The target was a DUF7698 domain-containing protein: MKNIFEETYTKIAELKKAYDAAKDEESREKARTAYHDLLKPLEGLGNTAGRLWREYEISRDNGNELLDISEVVWEKDAENFISCMREVGIRQFTFSSTWSSAVETAWLFKQNGCELEGLVEINGSMNFFEEKREKKHGYLFRVN

The starting binder was an antibody Fv, with heavy (HC) and light (LC) chains each numbered sequentially: VH: EVKLEESGGGLVQPGGSMKLSCAASGFDFGAHGMDWVRQSPEKGLEWVAEILSSRYFYAIHYAESVKGRFTVSRDDSKSSVYLQMNSLRAEDTGIYYCSGKNFYYWGQGTLVTVSA VL: QVVLTQSPGIMSASPGEKVTITCSASSSLSRVYWFQQKPGTSPKLWIYSTSKLASGVPARFRGSGSGTSYSLTISRMEAEDAATYYCQQNDLFPYTFGGGTKLEIK

The predicted pose of the binder on its target:
């Protein structure tokens, strides 16, 4: 099953190329409308999908290829995240939280059918104050 | 030093129009989205509008309460963001702030009073 | 839209007292932001991504929470901490703020 988030992100990148190459404002407006239209199906999947899309977009903008979950989540929220990942075709993600409750979140992912596959290096967010991109580690999970 | 400076506020009658400006300096303006937020005693802080950077097609979002009446725009060459407000109502009264880089930067605000 | 409910609306604390301000969300969020505002000034980012202190924020401040329940804690109240504190979410459109908590010094 194709990853709908990856497909959407790729299509947005293609629209950006068309937008940048456009010779008139009408063509730019068409690309902007198409951008909004690409996001509408994700909005229709509900708040969980919206939250995960934001995390996916941030991770990809940082130069990562996978969704990265950088915050802890709890019981029902973890179940909803994993269910949504299955629905949109996400098979792998990283978990990079440094919170003390990160151990509990990792356990919840396992209880919801994820397998820990290793520790990988990923790109972090821009440093909020210094505008430097940091490297960090995340646990690589497979969604079964 | 980052600086955001709003201007253009003042007194206006209901049904009138007004254009706010926000001039930015001290950061990479073109790389970041910009937001308008207003504040009143009755409603507190209320997000009004967002215009994203070129990377995101200058995409625009509005609060439902202002959609169709307000227009946000930006000019990256002038490091400026604007808010055109039409069909103003008493409930639009408040201090209007521009904010940047995901609400990290704020201007001082400009007062808009909509009163007969 | 996500409604953020802050509690209490107004409170007073003596110097040295521990202060806790809460922010409850009508649906689950990934993070919240906290802003401090003093009279006659614009809001200032105080805590970002739930728990990370903005530049220049004293270490006595702490943010925590997840899901629908978030808090800002001051371990030892100081006079300069008197201000109004707002929580905010920008996970989902429309972006929303809490109603604010006015913190006064006794």
């Amino acid at each position: 099953m194709k990853n709908i988030f990856e497909e959407t992100y790729t299509k947005i990148a293609e629209l950006k190329k068309a937008y940048d190459a456009a010779k008139d404002e009408e063509s730019r407006e068409k690309a902007r409308t198409a951008y909004h239209d690409l996001l509408k199906p994700l909005e229709g999947l509900g708040n969980t999908a919206g939250r995960l899309w934001r995390e996916y977009e941030i991770s990809r903008d940082n130069g990562n290829e996978l969704l990265d979950i950088s915050e802890v989540v709890w019981e029902k929220d973890a179940e909803n995240f994993i269910s949504c990942m299955r629905e949109v075709g996400i098979r792998q993600f990283t978990f990079s939280s440094t919170w003390s409750s990160a151990v509990e979140t990792a356990w919840l992912f396992k209880q919801n059918g994820c397998e820990l596959e290793g520790l990988v290096e990923i790109n972090g967010s821009m440093n909020f104050f210094e505008e430097k991109r940091e490297k960090k580690h995340g646990y690589l999970f497979r969604v079964n | 030093e980052v600086k955001l400076e709003e201007s253009g506020g003042g007194l206006v009658q209901p049904g009138g129009s007004m254009k706010l400006s926000c001039a930015a300096s001290g950061f990479d303006f073109g790389a970041h989205g910009m937001d308008w937020v207003r504040q009143s005693p009755e409603k507190g802080l209320e997000w009004v509008a967002e215009i994203l950077s070129s990377r995101y097609f200058y995409a625009i979002h509005y609060a439902e309460s202002v959609k169709g009446r307000f227009t946000v725009s930006r000019d990256d060459s002038k490091s400026s963001v604007y808010l055109q407000m039409n069909s103003l109502r008493a409930e639009d009264t408040g201090i209007y702030y521009c904010s940047g880089k995901n609400f990290y930067y704020w201007g001082q605000g400009t007062l808009v009073t909509v009163s007969a | 839209q996500v409604v953020l409910t802050q509690s209490p609306g107004i409170m007073s604390a003596s110097p040295g007292e521990k202060v806790t301000i809460t922010c409850s969300a009508s649906s689950s969020l990934s993070r919240v932001y906290w802003f401090q505002q003093k009279p006659g000034t614009s809001p200032k980012l105080w805590i970002y991504s739930t728990s990370k202190l903005a530049s220049g924020v004293p270490a006595r401040f702490r943010g925590s929470g997840s899901g629908t329940s978030y808090s800002l804690t001051i371990s030892r109240m100081e006079a300069e901490d008197a201000a109004t504190y707002y929580c905010q979410q920008n996970d989902l459109f429309p972006y929303t703020f809490g109603g604010g908590t006015k913190l006064e010094i006794k």

Every structure and binding outcome here was computed, and none was measured in an assay.

We begin with LC D91T, in CDR-L3, where the aspartate only grazed target R51 and R54. Under this change, predicted affinity went up. The threonine rested against R51, and LC K52 gained a salt bridge to target E71, although LC S28 lost its hydrogen bond to R51. Perhaps a neutral side chain suited a spot where the acid had formed no salt bridge. This mutant became the template, the design on which further changes were made.

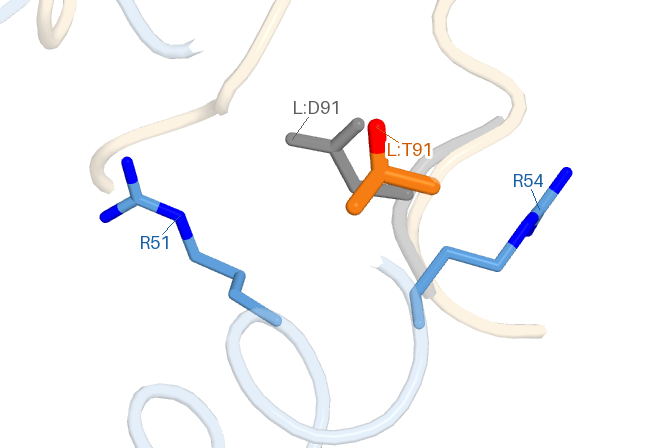
LC D91T is shown beside target R51 and R54, with the old side chain gray, the new one orange and target residues blue. Each close-up shows one of several predicted models, with close polar atoms joined by dashes; some don't hold up in repeat predictions, and the text doesn't count them.

Next came LC S28W+R31Y+S55E. In the template, LC S28 hydrogen-bonded to target D77, LC R31 formed a salt bridge with target E55, and LC S55 lay against target F129. Due to these changes, the modelled interaction was severely undermined. The mutant could not be placed reliably on the target and was dropped. The lost charge pair or the added bulk may have been responsible.

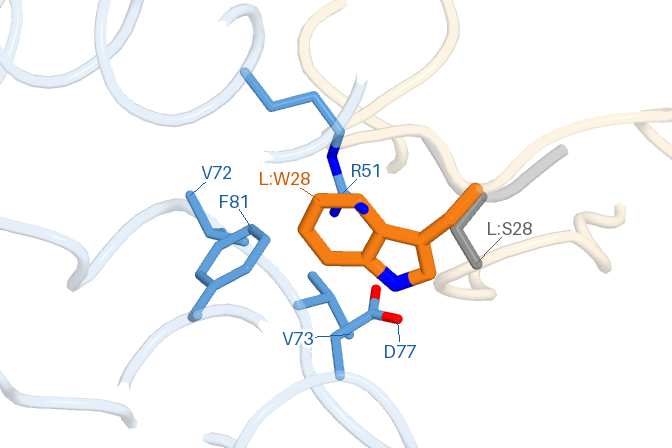
LC S28W is overlaid on the template's pose, near target R51, V72, D77 and F81.

Another mutant combined HC S54E+R55G with LC S30Y. HC S54 had brushed target K16, HC R55 had a salt bridge to target D61, and LC S30 hydrogen-bonded to target R51 while touching V72. The predicted effect on binding was strongly unfavorable, so the template stayed. No dependable complex emerged. Glycine could not preserve the salt bridge and tyrosine may have crowded its site, but neither was tested alone.

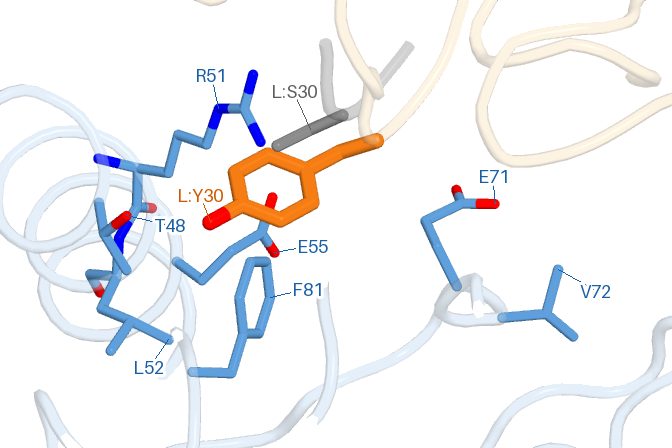
LC S30Y is shown among target R51, E55, V72 and F81.

HC F57W altered a CDR-H2 residue whose ring nestled among target I12, L15, K16, Y19 and Y35, and whose backbone hydrogen-bonded to R32. With tryptophan on the binder, computed binding was far down against the template. The binding arrangement became uncertain, and the change was discarded. The larger ring probably did not fit this mostly hydrophobic, helical patch.

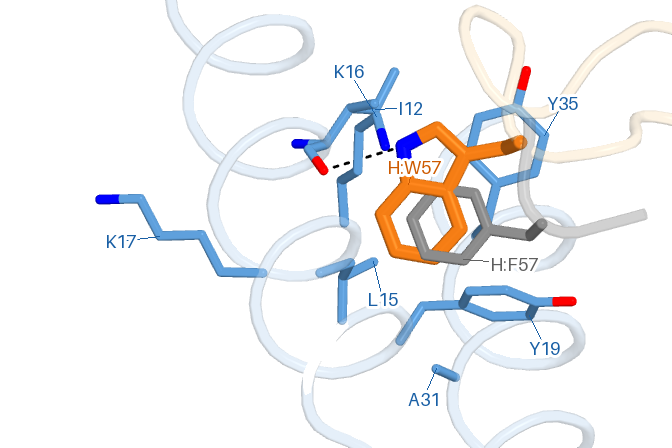
HC F57W is shown with target I12, L15, K16, Y19 and Y35.

HC F57R replaced the same phenylalanine in the same patch. When binding was modelled, the result was a large loss relative to the template, which was retained. Again there was no trustworthy structure to inspect. A long, positively charged side chain would plausibly be costly to bury among nonpolar groups and beside target K16.

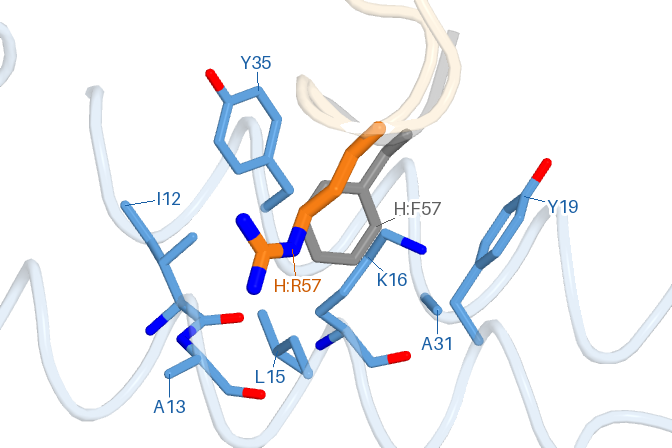
HC F57R is overlaid on the template's pose, amid target I12, L15, K16, Y19 and Y35.

Then came HC Y58L with LC S51N+L92V. HC Y58 had leaned on target Y19, LC S51 had no consistent partner, and LC L92 touched target N47 and G50. Under these changes, expected affinity went down sharply, and none was kept. The new residues only skimmed the target: HC L58 at Y19 and R32, LC N51 at W99, and LC V92 at N47. CDR-H3 also lost contacts with target F128 and E131. Shortening side chains that had reached the surface was a likely cause, though the blame could not be divided.

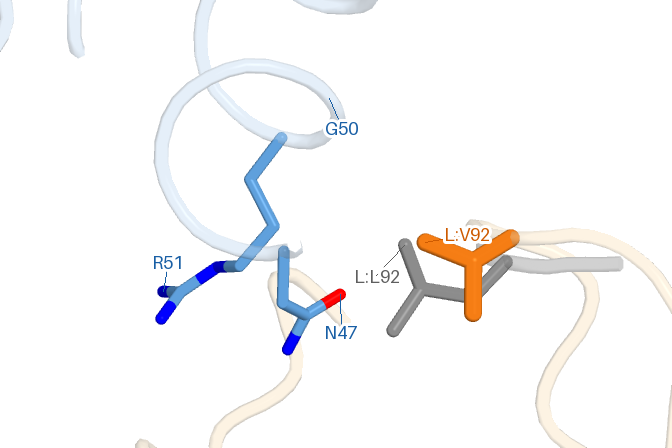
LC L92V is shown next to target N47, G50 and R51.

LC S30N revisited the CDR-L1 serine that hydrogen-bonded to target R51 and touched V72. Due to this change, the predicted interaction was reinforced. Asparagine kept those contacts and added hydrogen bonds to target E55 and the backbone of R51. Its amide, both donor and acceptor, apparently matched this site of mixed charge, offering more reach than serine without the bulk of tyrosine. This became the template.

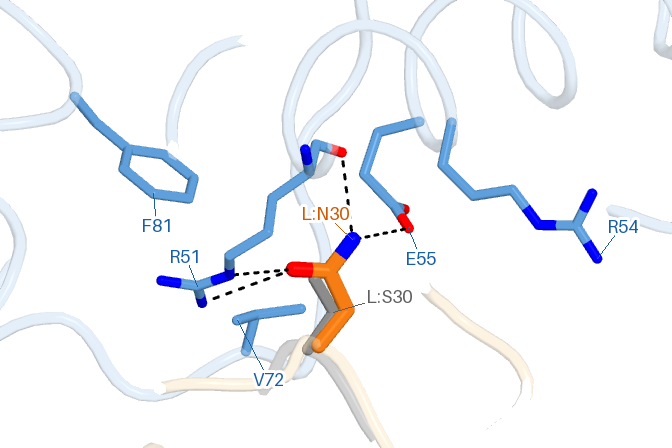
LC S30N is shown with target R51, R54, E55 and V72.

HC Y58Q+K101R was tried together with LC L92F. Beforehand, HC Y58 touched target Y19, HC K101 lay against target F128 and hydrogen-bonded to its backbone, and LC L92 met target N47 and G50. The computed effect on binding was favorable, and all three changes entered the template. HC Q58 made a backbone hydrogen bond to target R32, HC R101 held on to F128 while adding a salt bridge to target E131, and LC F92 covered target N47 and R51. The charge pair and the broad ring may both have helped, but no mutant separated them.

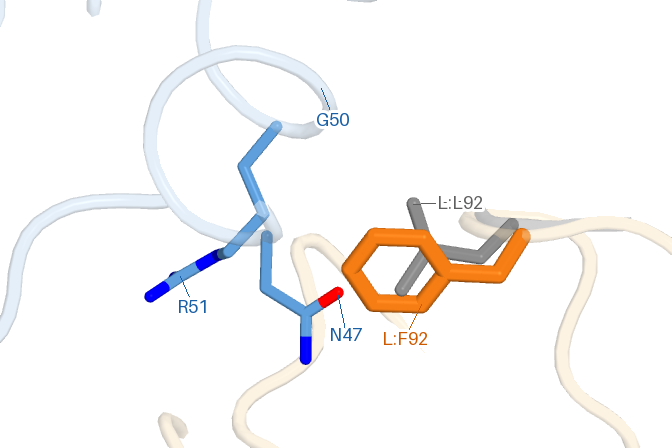
LC L92F is shown beside target N47, G50 and R51.

HC Y56L replaced a CDR-H2 tyrosine that hydrogen-bonded to target D61. With leucine there, predicted binding was down against the template, and the tyrosine stayed. Leucine found no lasting contact, although LC F92 picked up target G50. The site seemed to need tyrosine's reach and its hydroxyl, a good partner for a carboxylate.

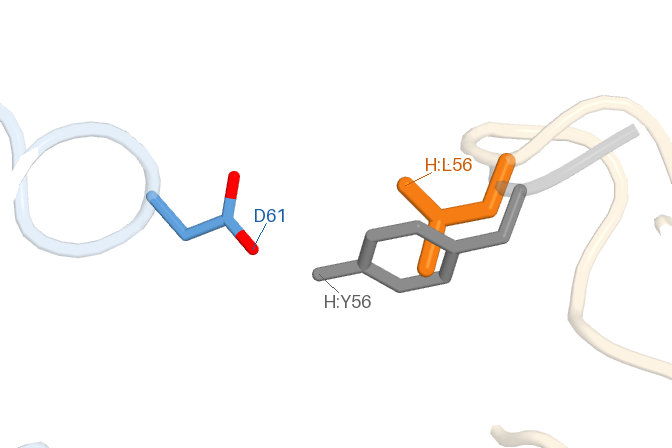
HC Y56L is shown with target D61.

Next door was HC R55K, whose arginine by now made only glancing contact with target K16 and D61. Modelled binding came out at parity with the template, which was left as it was. Lysine just reached K16. Exchanging one positive residue for another at a loosely engaged position presumably altered little.

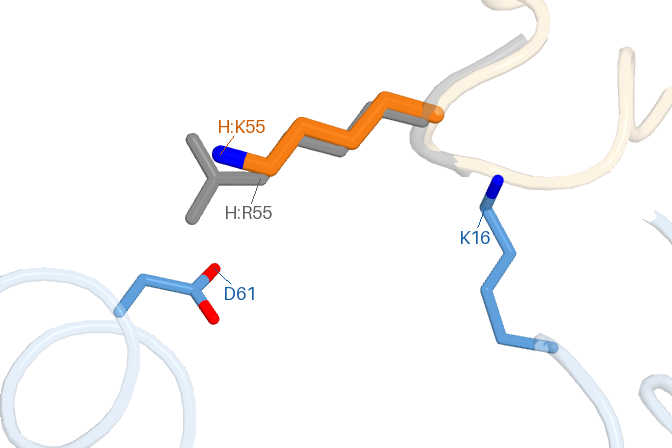
HC R55K is shown near target K16 and D61.

LC S55Y enlarged the CDR-L2 serine lying against target F129. Under this change, predicted affinity held steady, and it was not adopted. Tyrosine touched the same phenylalanine, while elsewhere LC S28 gained a backbone hydrogen bond to target N47 and LC F92 reached G50. The contacts did not explain why these additions brought no benefit.

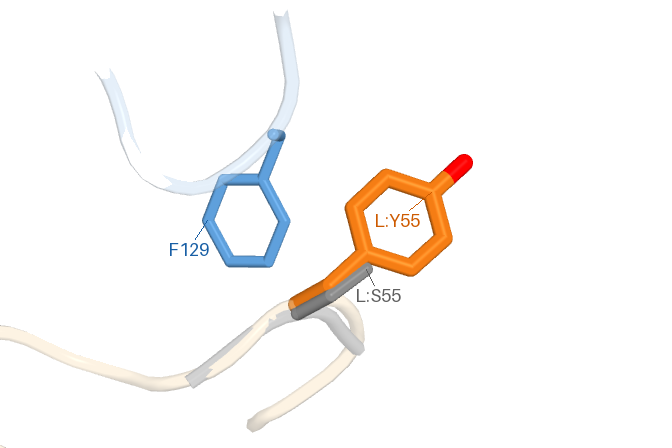
LC S55Y is shown beside target F129.

The next mutant joined HC F57V+Y104S with LC N90Q. HC F57 occupied its hydrophobic patch, HC Y104 rested on target F128 and F129, and LC N90 made a backbone hydrogen bond to target R54. Due to these changes, the computed interaction was reinforced, giving a new template. HC V57 retained target L15, Y19, Y35 and the backbone bond to R32, but gave up I12, K16 and A31. HC S104 and LC Q90 hardly reached the target. Meanwhile, HC L52 gained contact with target Y35, HC Y56 met target I12, and HC R55 hydrogen-bonded to target Y9. A compact hydrophobic residue may have let CDR-H2 settle in a way that tryptophan and arginine could not, although valine cannot be given sole credit.

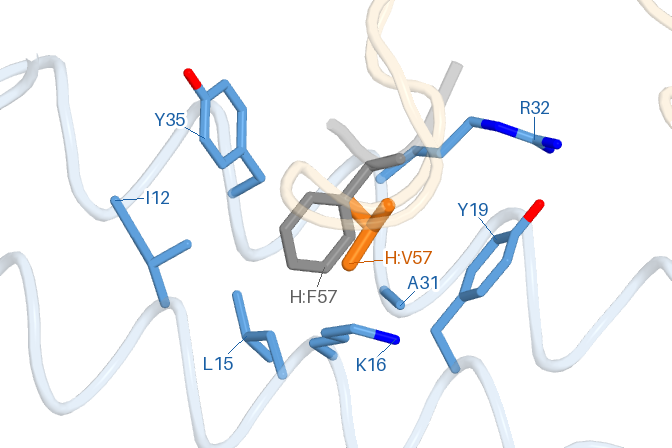
HC F57V is shown among target I12, L15, Y19, R32 and Y35.

LC S55D put an acid in place of the serine touching target F129. The predicted effect on binding was essentially null, so serine remained. Aspartate met F129 just as serine and tyrosine had, suggesting that this contact depended little on side-chain chemistry.

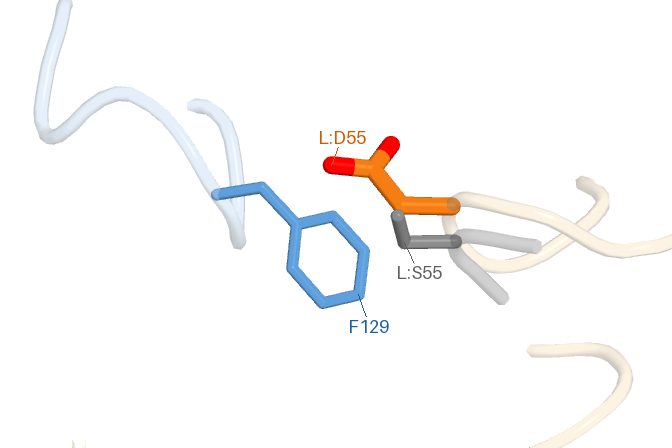
LC S55D is shown next to target F129.

LC T91N replaced the threonine that lay against target R51 and made a backbone hydrogen bond to R54. With asparagine on the binder, expected binding was flat against the template, which kept its threonine. Asparagine made only faint contact with target G50, R51 and R54. The earlier gain here may therefore have owed more to removing aspartate than to threonine's particular contacts.

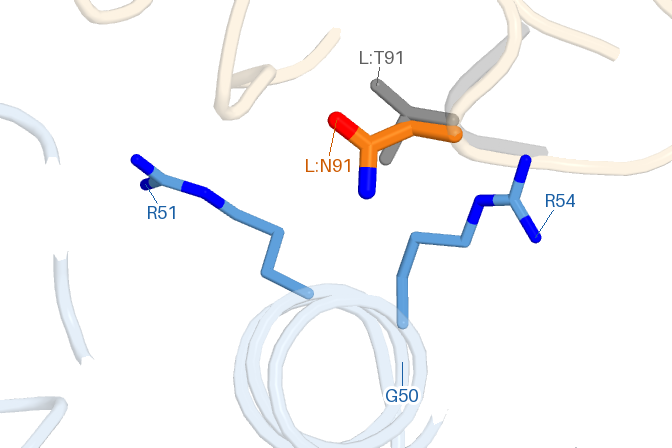
LC T91N is shown with target G50, R51 and R54.

The best design overall carried HC F57V+Y58Q+K101R+Y104S and LC S30N+N90Q+D91T+L92F. It was predicted to bind far better than the starting antibody, with a confidently modelled interface.

Its sequence was: VH: EVKLEESGGGLVQPGGSMKLSCAASGFDFGAHGMDWVRQSPEKGLEWVAEILSSRYVQAIHYAESVKGRFTVSRDDSKSSVYLQMNSLRAEDTGIYYCSGRNFSYWGQGTLVTVSA VL: QVVLTQSPGIMSASPGEKVTITCSASSSLNRVYWFQQKPGTSPKLWIYSTSKLASGVPARFRGSGSGTSYSLTISRMEAEDAATYYCQQQTFFPYTFGGGTKLEIK

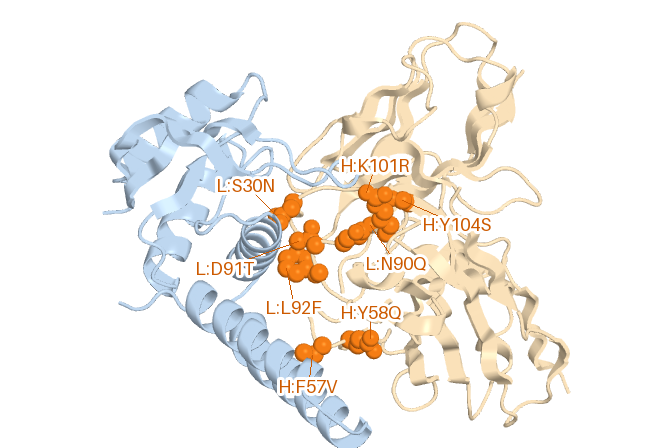
The whole final complex is shown with the target pale blue, the binder pale orange and side chains that differ from the start as orange spheres.

So what did this target want from a binder? In CDR-H2, the predictions favored a hydrophobic residue of modest size at HC 57, facing target L15, Y19 and Y35. Beside it, they favored tyrosine at HC 56 for target D61, and accepted either arginine or lysine at HC 55. Around target R51 and E55, they favored asparagine at LC 30 and a small neutral residue at LC 91, with LC R31 supplying a salt bridge. Phenylalanine at LC 92, glutamine at HC 58 and arginine at HC 101, the last against target F128, were supported only as a group, while LC 55 was permissive.

The predictions argued against tryptophan or arginine at HC 57, leucine at HC 56 and aspartate at LC 91. More tentatively, since those changes came in combinations, they also disfavored loading CDR-L1 with large aromatic rings, removing the side chain at HC 55 and shortening LC 92.